User: The target is an HNH endonuclease, possibly just one domain of it: MTPKKKDRITSIKNSSKKKKLENPDLSGFFRLMLEELSTIRMSMTGKAIHFPTVCNVCHILPKRLYKSVATCRDNIVFLHESEHTVFDMYLDRMEFDKLETEFPFVWKYAVKKVLDMESRGMIKERGRLIIEIIDRYDRRKD

The starting design is a 90-residue minibinder: MEKVEKALDAFADGINKKSKKELQKLLTEAKKAFLEAARKYGGDSEKVKELVEILEKAYERLMKKAKTPERKKTARAAYRYMSQNAEAAQ

The two are predicted to dock like this:
């Protein structure tokens, strides 16, 4: 007993170029970031990272919302897993005062990199986070 | 400034000879020295620029000294790590 013929052309999806269309830049980028982190094995705060994983590769501007800079090294900080969770929580809630007090060095770096990327026209997306960062920190417009 | 230069010199002198663990210890000392200096000089933009220039010159020396591809990769990763601290200090 055999199923009837299939009319779909699904085998063409296995061409080598299909894999590039399925996010080849992002997975390759994470591999490069993990290689860099595995050489040093420390967070930006100086915490040891004994077993580097993608949980230690932290996007400043979230990769889902800011795809134009998702594979930009300037958009990356290395954090311990416990730090990353808290950092992302404050960032999602835009609690900039807590980022300033609880991640002072990391957040100073992050703001500088976001403003640098913005000034170079690299950030195509206009989400609320980038707008709020510019409003709070960009003094060139004053 | 002297503490940061000494720590970076120690890392550079060891780049071809020291193990990964030993280089990580030297880099940890360099980070501590850098953060100490950045806190001390945080209100003086000229002193912070000097600190950043010390780091940049140390990187150039590191890449020149590192002999193997693996040691060059270690030097580059160390520079990127320290560079984030320098960016934050400015």
């Amino acid at each position: 007993m055999t199923p009837k013929k299939k009319d779909r052309i699904t085998s063409i999806k296995n061409s080598s170029k299909k894999k590039k269309l399925e996010n080849p830049d992002l997975s390759g980028f994470f591999r490069l970031m993990l290689e860099e982190l595995s050489t040093i094995r420390m967070s930006m705060t100086g915490k040891a990272i004994h077993f580097p994983t993608v949980c230690n590769v932290c996007h400043i501007l979230p990769k889902r919302l800011y795809k134009s800079v998702a594979t930009c090294r300037d958009n990356i900080v290395f954090l311990h897993e416990s730090e990353h969770t808290v950092f992302d929580m404050y960032l999602d809630r835009m609690e900039f005062d807590k980022l300033e007090t609880e991640f002072p060095f990391v957040w100073k770096y992050a703001v500088k990199k976001v403003l640098d990327m913005e000034s170079r026209g690299m950030i195509k997306e206009r989400g609320r986070l980038i707008i709020e960062i510019i409003d709070r920190y960009d003094r060139r417009k004053d | 400034m002297e503490k940061v230069e000494k720590a970076l010199d120690a890392f550079a002198d060891g780049i071809n000879k020291k193990s990964k663990k030993e280089l990580q210890k030297l880099l940890t000392e360099a980070k501590k020295a850098f953060l100490e200096a950045a806190r001390k000089y945080g209100g003086d933009s000229e002193k912070v620029k000097e600190l950043v220039e010390i780091l940049e010159k140390a990187y150039e020396r590191l890449m020149k000294k590192a002999k193997t591809p693996e040691r060059k990769k270690t030097a580059r990763a160390a520079y990127r790590y320290m560079s984030q601290n320098a960016e934050a200090a400015q």

Where do they meet?

Advisor: Binder helices 2 and 4 lie against the target's helical E35, E36, T39, I40, F105 and Y109, and its loop from M42 to G46. Nothing here is measured: all structures and effects on binding are computed. Replacements are always in the binder, and their contact partners are in the target.

User: Binder N16, in helix 1, has no stable contact. What does N16S do to the strength of the complex?

Advisor: It is predicted to strengthen it, and is carried forward. Serine makes no stable contact either, but binder Q24 and K31 gain hydrogen bonds to the backbone of target T39 and I40, while other helix 2 contacts disappear. Any effect seems indirect.

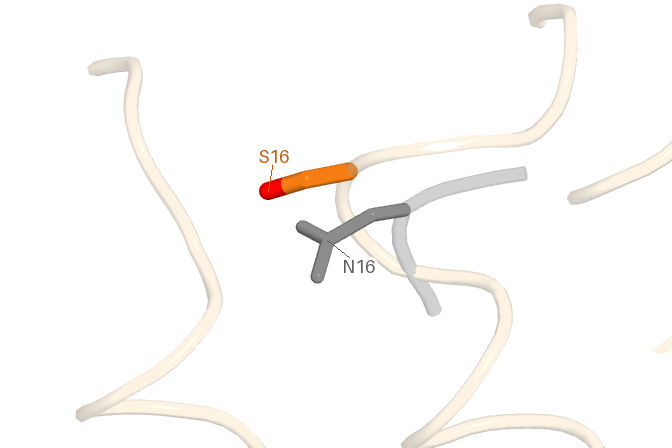
N16S, with no target residue near enough to draw; close-ups show old side chains gray, new ones orange and target residues blue. The close-ups each come from a single predicted structure, whose polar contacts are dashed; the text follows the consensus of the predictions, so the two can differ.

User: Binder K31, in helix 2, now touches target I40 and M42 and hydrogen-bonds to the I40 backbone. Is K31Q a worse binder than the best design so far?

Advisor: No, it is predicted to bind far better, and is kept. Glutamine makes the same contacts, so they don't explain the gain. Perhaps a neutral amide is easier than a charge to bury beside these hydrophobic residues.

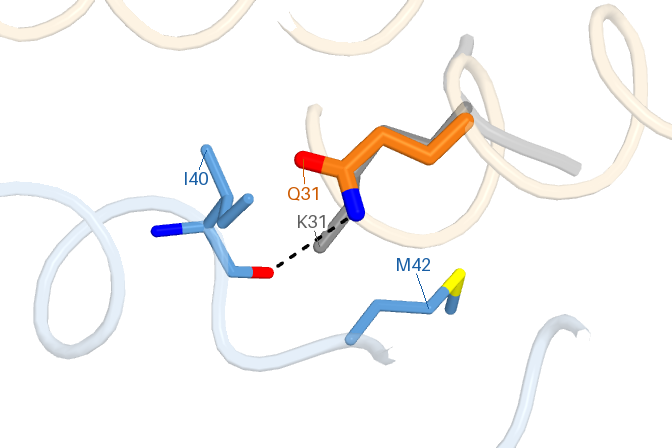
K31Q beside target I40 and M42.

User: Binder Q24 touches target R41, Q31 holds I40 and M42, A88 rests against F105 and Y109, and A89 grazes F105 and K108. What does Q24H+Q31K+A88F+A89G do to the interaction?

Advisor: It loosens it greatly in the prediction, leaving no reliable pose. Restoring lysine undoes the previous gain, and phenylalanine may crowd the target's rings, but these effects can't be separated.

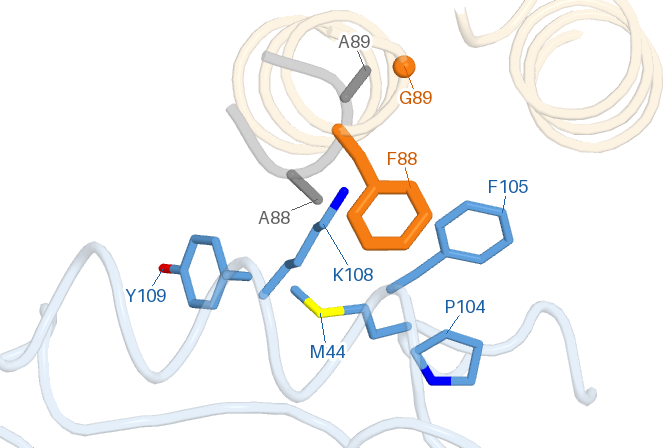
A88F and A89G near target F105, K108 and Y109.

User: Binder K32, in helix 2, leans on target M42. Is K32Q positive, negative or null for affinity?

Advisor: Null, most likely, by prediction. Glutamine still meets M42 and adds a hydrogen bond to the G46 backbone, without evident benefit. K32 stays.

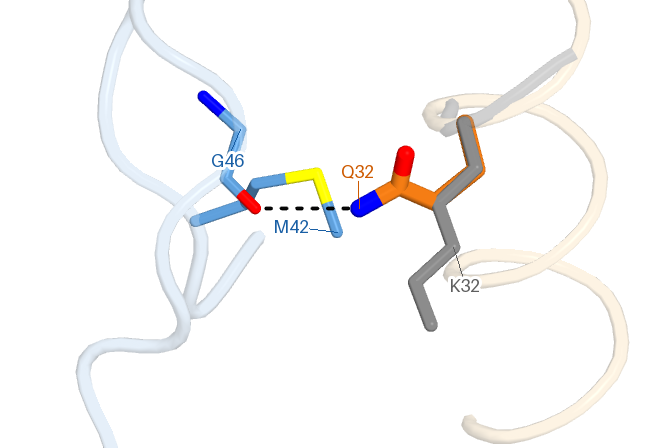
K32Q with target M42 and G46.

User: How does K32R, at that same M42 contact, affect the strength of the complex?

Advisor: Nothing notable is predicted. Arginine only brushes M42, suggesting this contact matters little.

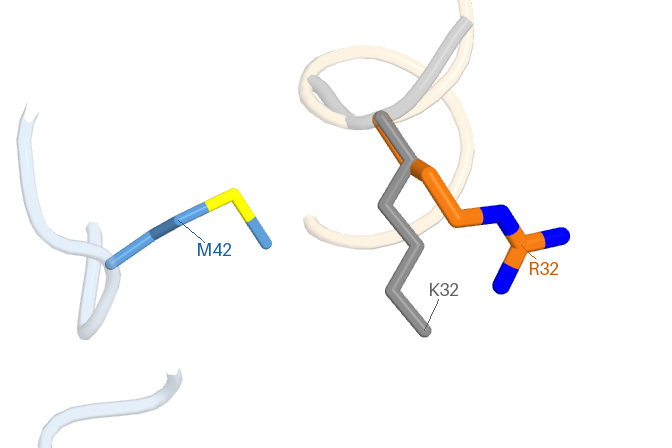
K32R beside target M42.

User: Binder A88, in helix 4, sits against target F105 and Y109. Does A88D bind worse?

Advisor: Yes, far worse in the prediction, with no dependable pose. Pressing a carboxylate against aromatic rings probably strips away its water without offering a compensating partner.

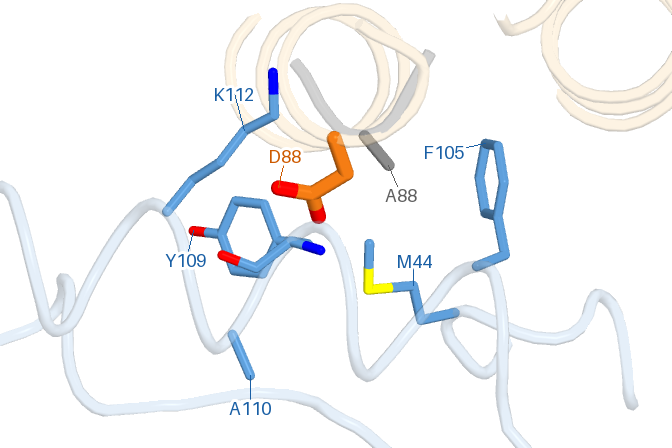
A88D laid onto the earlier design's pose, near target F105 and Y109.

User: Binder G42, in a loop, has no stable contact. In helix 4, A77 touches target T39, Q84 hydrogen-bonds to Y109, and E87 meets Y109 and salt-bridges to K113. What does G42T+A77L+Q84H+E87L do to the interaction?

Advisor: It is predicted to tighten it, and all four are kept. Binder T42 reaches target K108, L77 spans E36 and T39, and H84 retains the Y109 bond. L87 gives up the salt bridge but lies against Y109, K112 and K113, its backbone bonding to K112. Binder R39 also gains a bond to the target's T45 backbone. Broader packing may explain the gain, though no replacement can be credited alone.

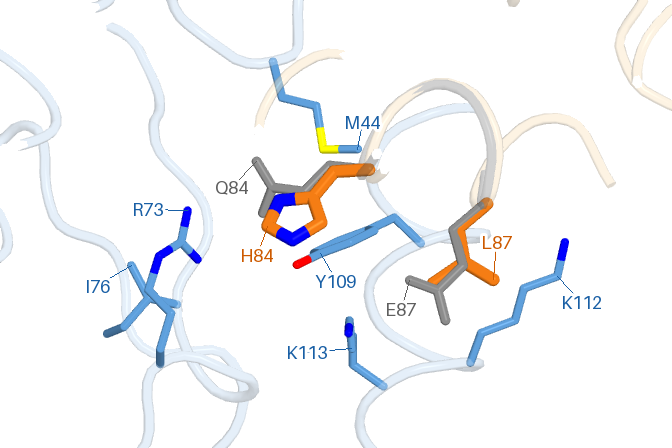
E87L and Q84H near target Y109, K112 and K113.

User: Binder T74, in helix 4, contacts target T39. How does T74L rate for affinity?

Advisor: Most likely null, as modelled. Leucine hardly reaches T39, so its extra bulk seems to go unused.

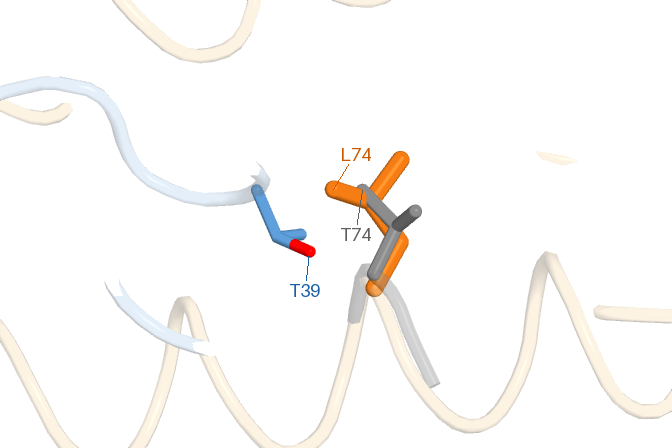
T74L beside target T39.

User: Binder L77 covers target E36 and T39, and Y81 covers I40 and M42 while bonding to the S43 backbone. H84 bonds to Y109, and L87 meets Y109, K112 and K113. What does L77D+Y81M+H84M+L87E do to the complex?

Advisor: It is predicted to weaken it. Binder D77 bonds to target T39 but puts a negative charge near E36. The methionines shift toward M44 and lose the S43 and Y109 bonds. E87 regains its K113 salt bridge, apparently too little to compensate, though the causes are entangled.

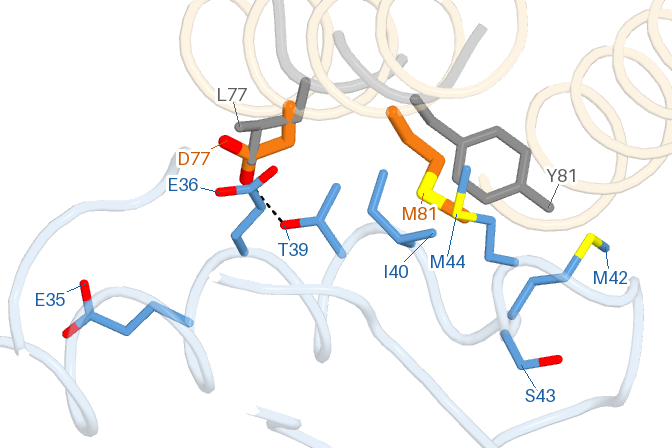
Y81M and L77D near target E36, T39, I40 and M44.

User: Binder L77 touches target E36 and T39, H84 touches Y109, N85 touches F105, and A88 touches both rings. Is L77K+H84S+N85L+A88E a worse binder?

Advisor: Yes, it is predicted to bind far worse, and no trustworthy pose emerges. An acid at 88 recalls A88D, but the other replacements could contribute.

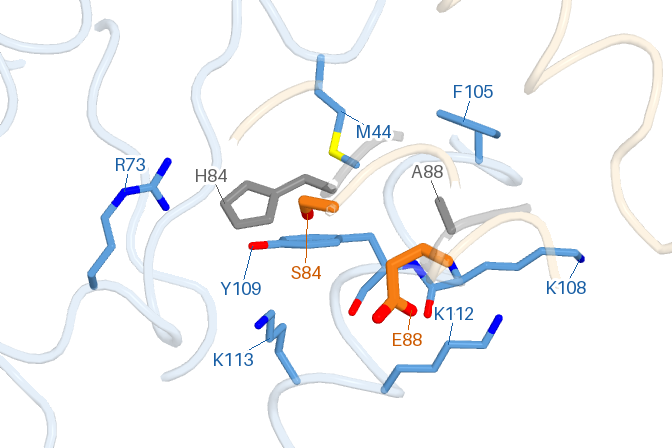
A88E and H84S laid onto the earlier design's pose, near target F105 and Y109.

User: What does L77M, at the same E36 and T39 contact, do to the interaction?

Advisor: Nothing notable; the modelled interaction holds. Methionine covers both target residues, apparently an adequate hydrophobic stand-in. L77 stays.

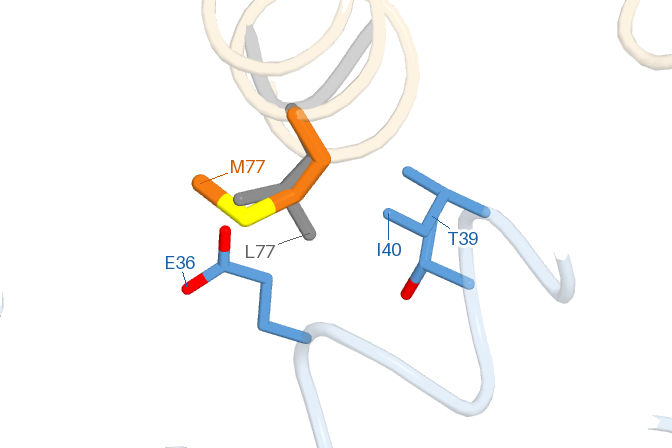
L77M with target E36, T39 and I40.

User: Binder Y81 lies over target I40 and M42 and bonds to the S43 backbone. How does Y81F rate for affinity?

Advisor: Null is the likely prediction. The ring keeps its packing while the hydrogen bond disappears, so the hydroxyl looks dispensable.

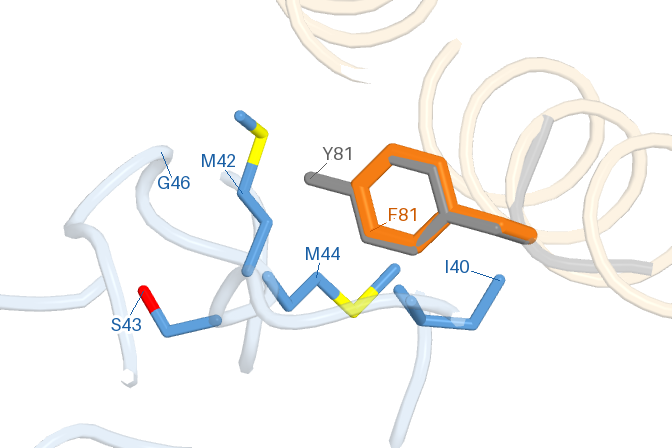
Y81F near target I40, M42 and S43.

User: Binder L27 skims target T39 and I40, R39 touches F105 and bonds to the T45 backbone, K73 salt-bridges to E35, and Y81 covers I40 and M42. What does L27M+R39D+K73R+Y81L do to the complex?

Advisor: It weakens it greatly in the prediction. Binder M27 stays peripheral, and R73 keeps the salt bridge and bonds to target T39. D39 loses T45, L81 keeps its packing without the S43 bond, and Q31 loses its I40 bond. Removing the long arginine or the aromatic ring could be responsible, but neither is isolated.

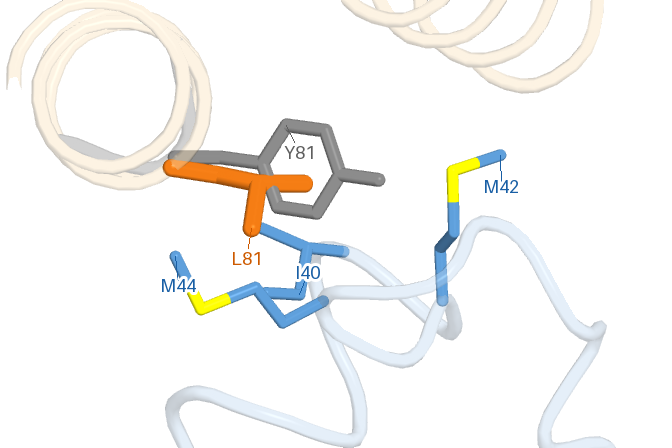
Y81L near target I40, M42 and M44, with the old binder laid onto the new pose.

User: Does L77R bind worse than the leucine that covers target E36 and T39?

Advisor: No, predicted binding is about the same. Arginine covers both, reaches E35 and bonds to T39, while binder K73 loses its E35 salt bridge. Gains and losses may cancel.

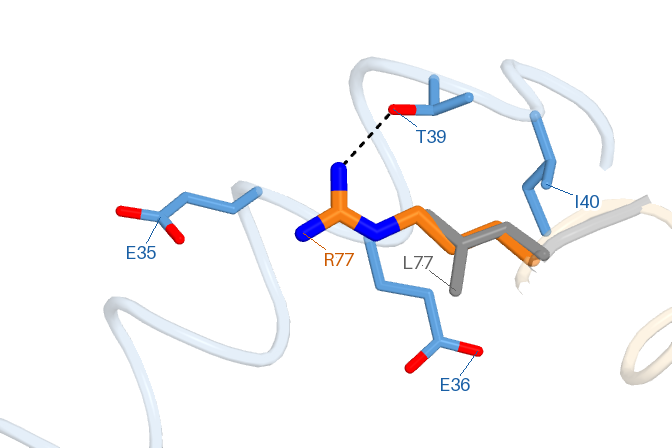
L77R with target E35, E36 and T39.

User: Binder L35 and A38, in helix 2, touch target F105. Y81 covers I40 and M42, and A88 meets F105 and Y109. What does L35H+A38S+Y81W+A88D do to the interaction?

Advisor: It is predicted to loosen it greatly. Binder H35 moves to target T45 and G46, and W81 keeps its packing and bonds to the M42 backbone. Positions 35, 38 and 88 all lose F105, and binder R39 loses T45. A88D is a plausible cause, given its effect alone.

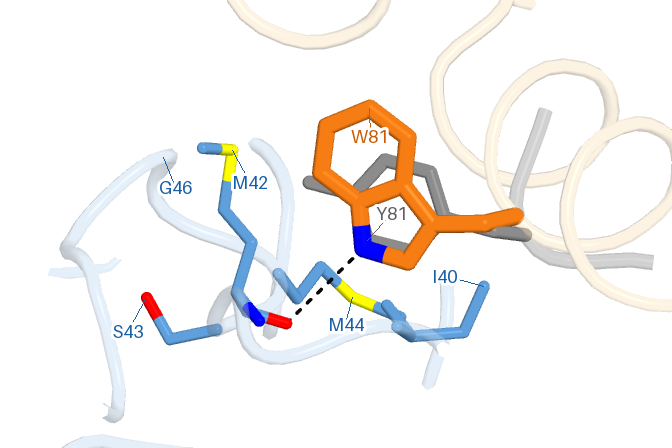
Y81W near target I40, M42 and S43.

User: Binder L35 touches target F105. Is L35V positive, negative or null?

Advisor: Most likely null for predicted affinity. Valine retains F105 and also meets T45 and G46, so a smaller hydrophobic side chain seems sufficient.

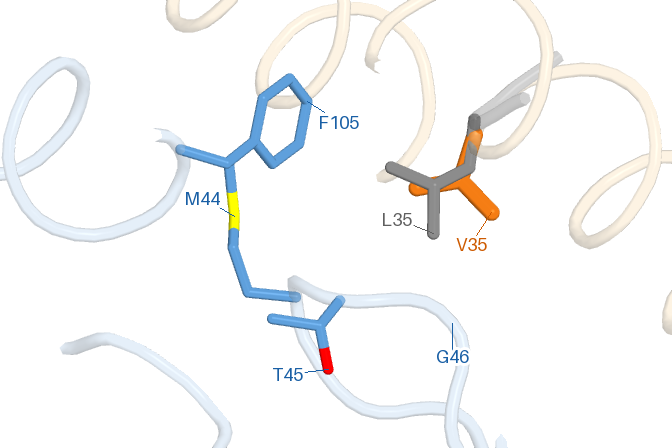
L35V with target T45, G46 and F105.

User: Binder K73, in helix 4, salt-bridges to target E35. What does K73N do to the strength of the complex?

Advisor: Nothing notable is predicted, although asparagine makes no lasting contact. The salt bridge may be too exposed to water to contribute much.

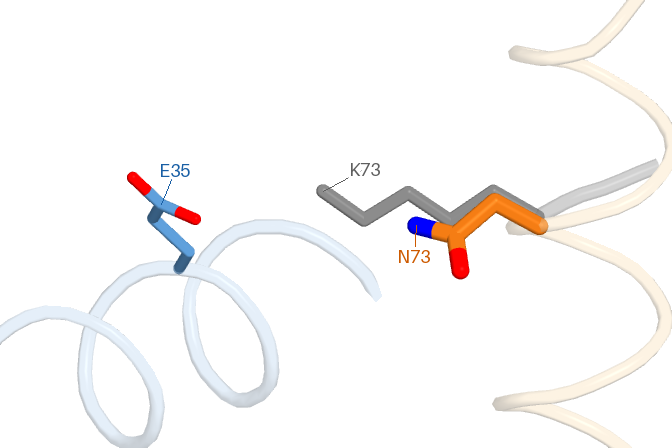
K73N near target E35.

User: Binder L77 still covers target E36 and T39. Is L77K a worse binder?

Advisor: Yes, far worse by prediction. Lysine touches both and bonds to the E35 backbone, but binder Q31 loses its I40 bond, and binder R39 and T74 lose packing. The interface may shift, though the contacts don't explain why arginine is tolerated and lysine isn't.

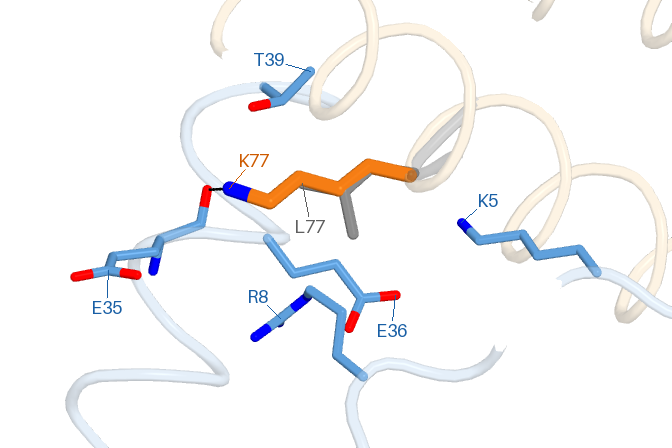
L77K near target E35, E36 and T39, with the old binder laid onto the new pose.

User: Binder K32 leans on target M42. What does K32L do to the interaction?

Advisor: Nothing notable; the predicted interaction holds. Leucine also meets M42, and the position seems indifferent to charge.

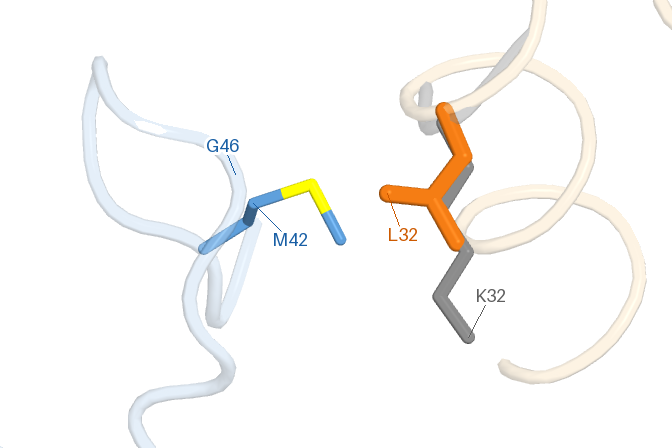
K32L with target M42 and G46.

User: Which design is best overall?

Advisor: N16S+K31Q+G42T+A77L+Q84H+E87L, predicted to bind far better than the start, with a confidently modelled interface: MEKVEKALDAFADGISKKSKKELQKLLTEAQKAFLEAARKYTGDSEKVKELVEILEKAYERLMKKAKTPERKKTARLAYRYMSHNALAAQ

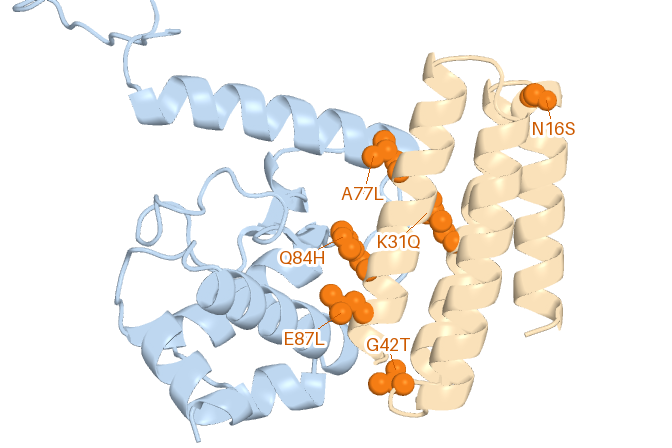
The final complex, target pale blue and binder pale orange, with side chains that differ from the start as orange spheres.

User: What does this target want from a binder?

Advisor: The predictions favor covering two hydrophobic patches. At target I40 and M42, they favor a neutral glutamine at binder 31, bonded to the I40 backbone, and tyrosine or phenylalanine at 81. At target F105 and Y109, they favor alanine at binder 88, with leucine or valine at 35. Leucine, methionine or arginine at binder 77 suits target E36 and T39.

Binder T42, H84 and L87 are supported only as a group with L77, and R39 looks worth keeping, though it never changes alone. S16 seems to help indirectly. Binder positions 32, 73 and 74 tolerate the replacements tried, and extra hydrogen bonds or salt bridges don't reliably improve predicted binding. The predictions argue against lysine at 31 or 77, and against aspartate, probably any acid, at 88.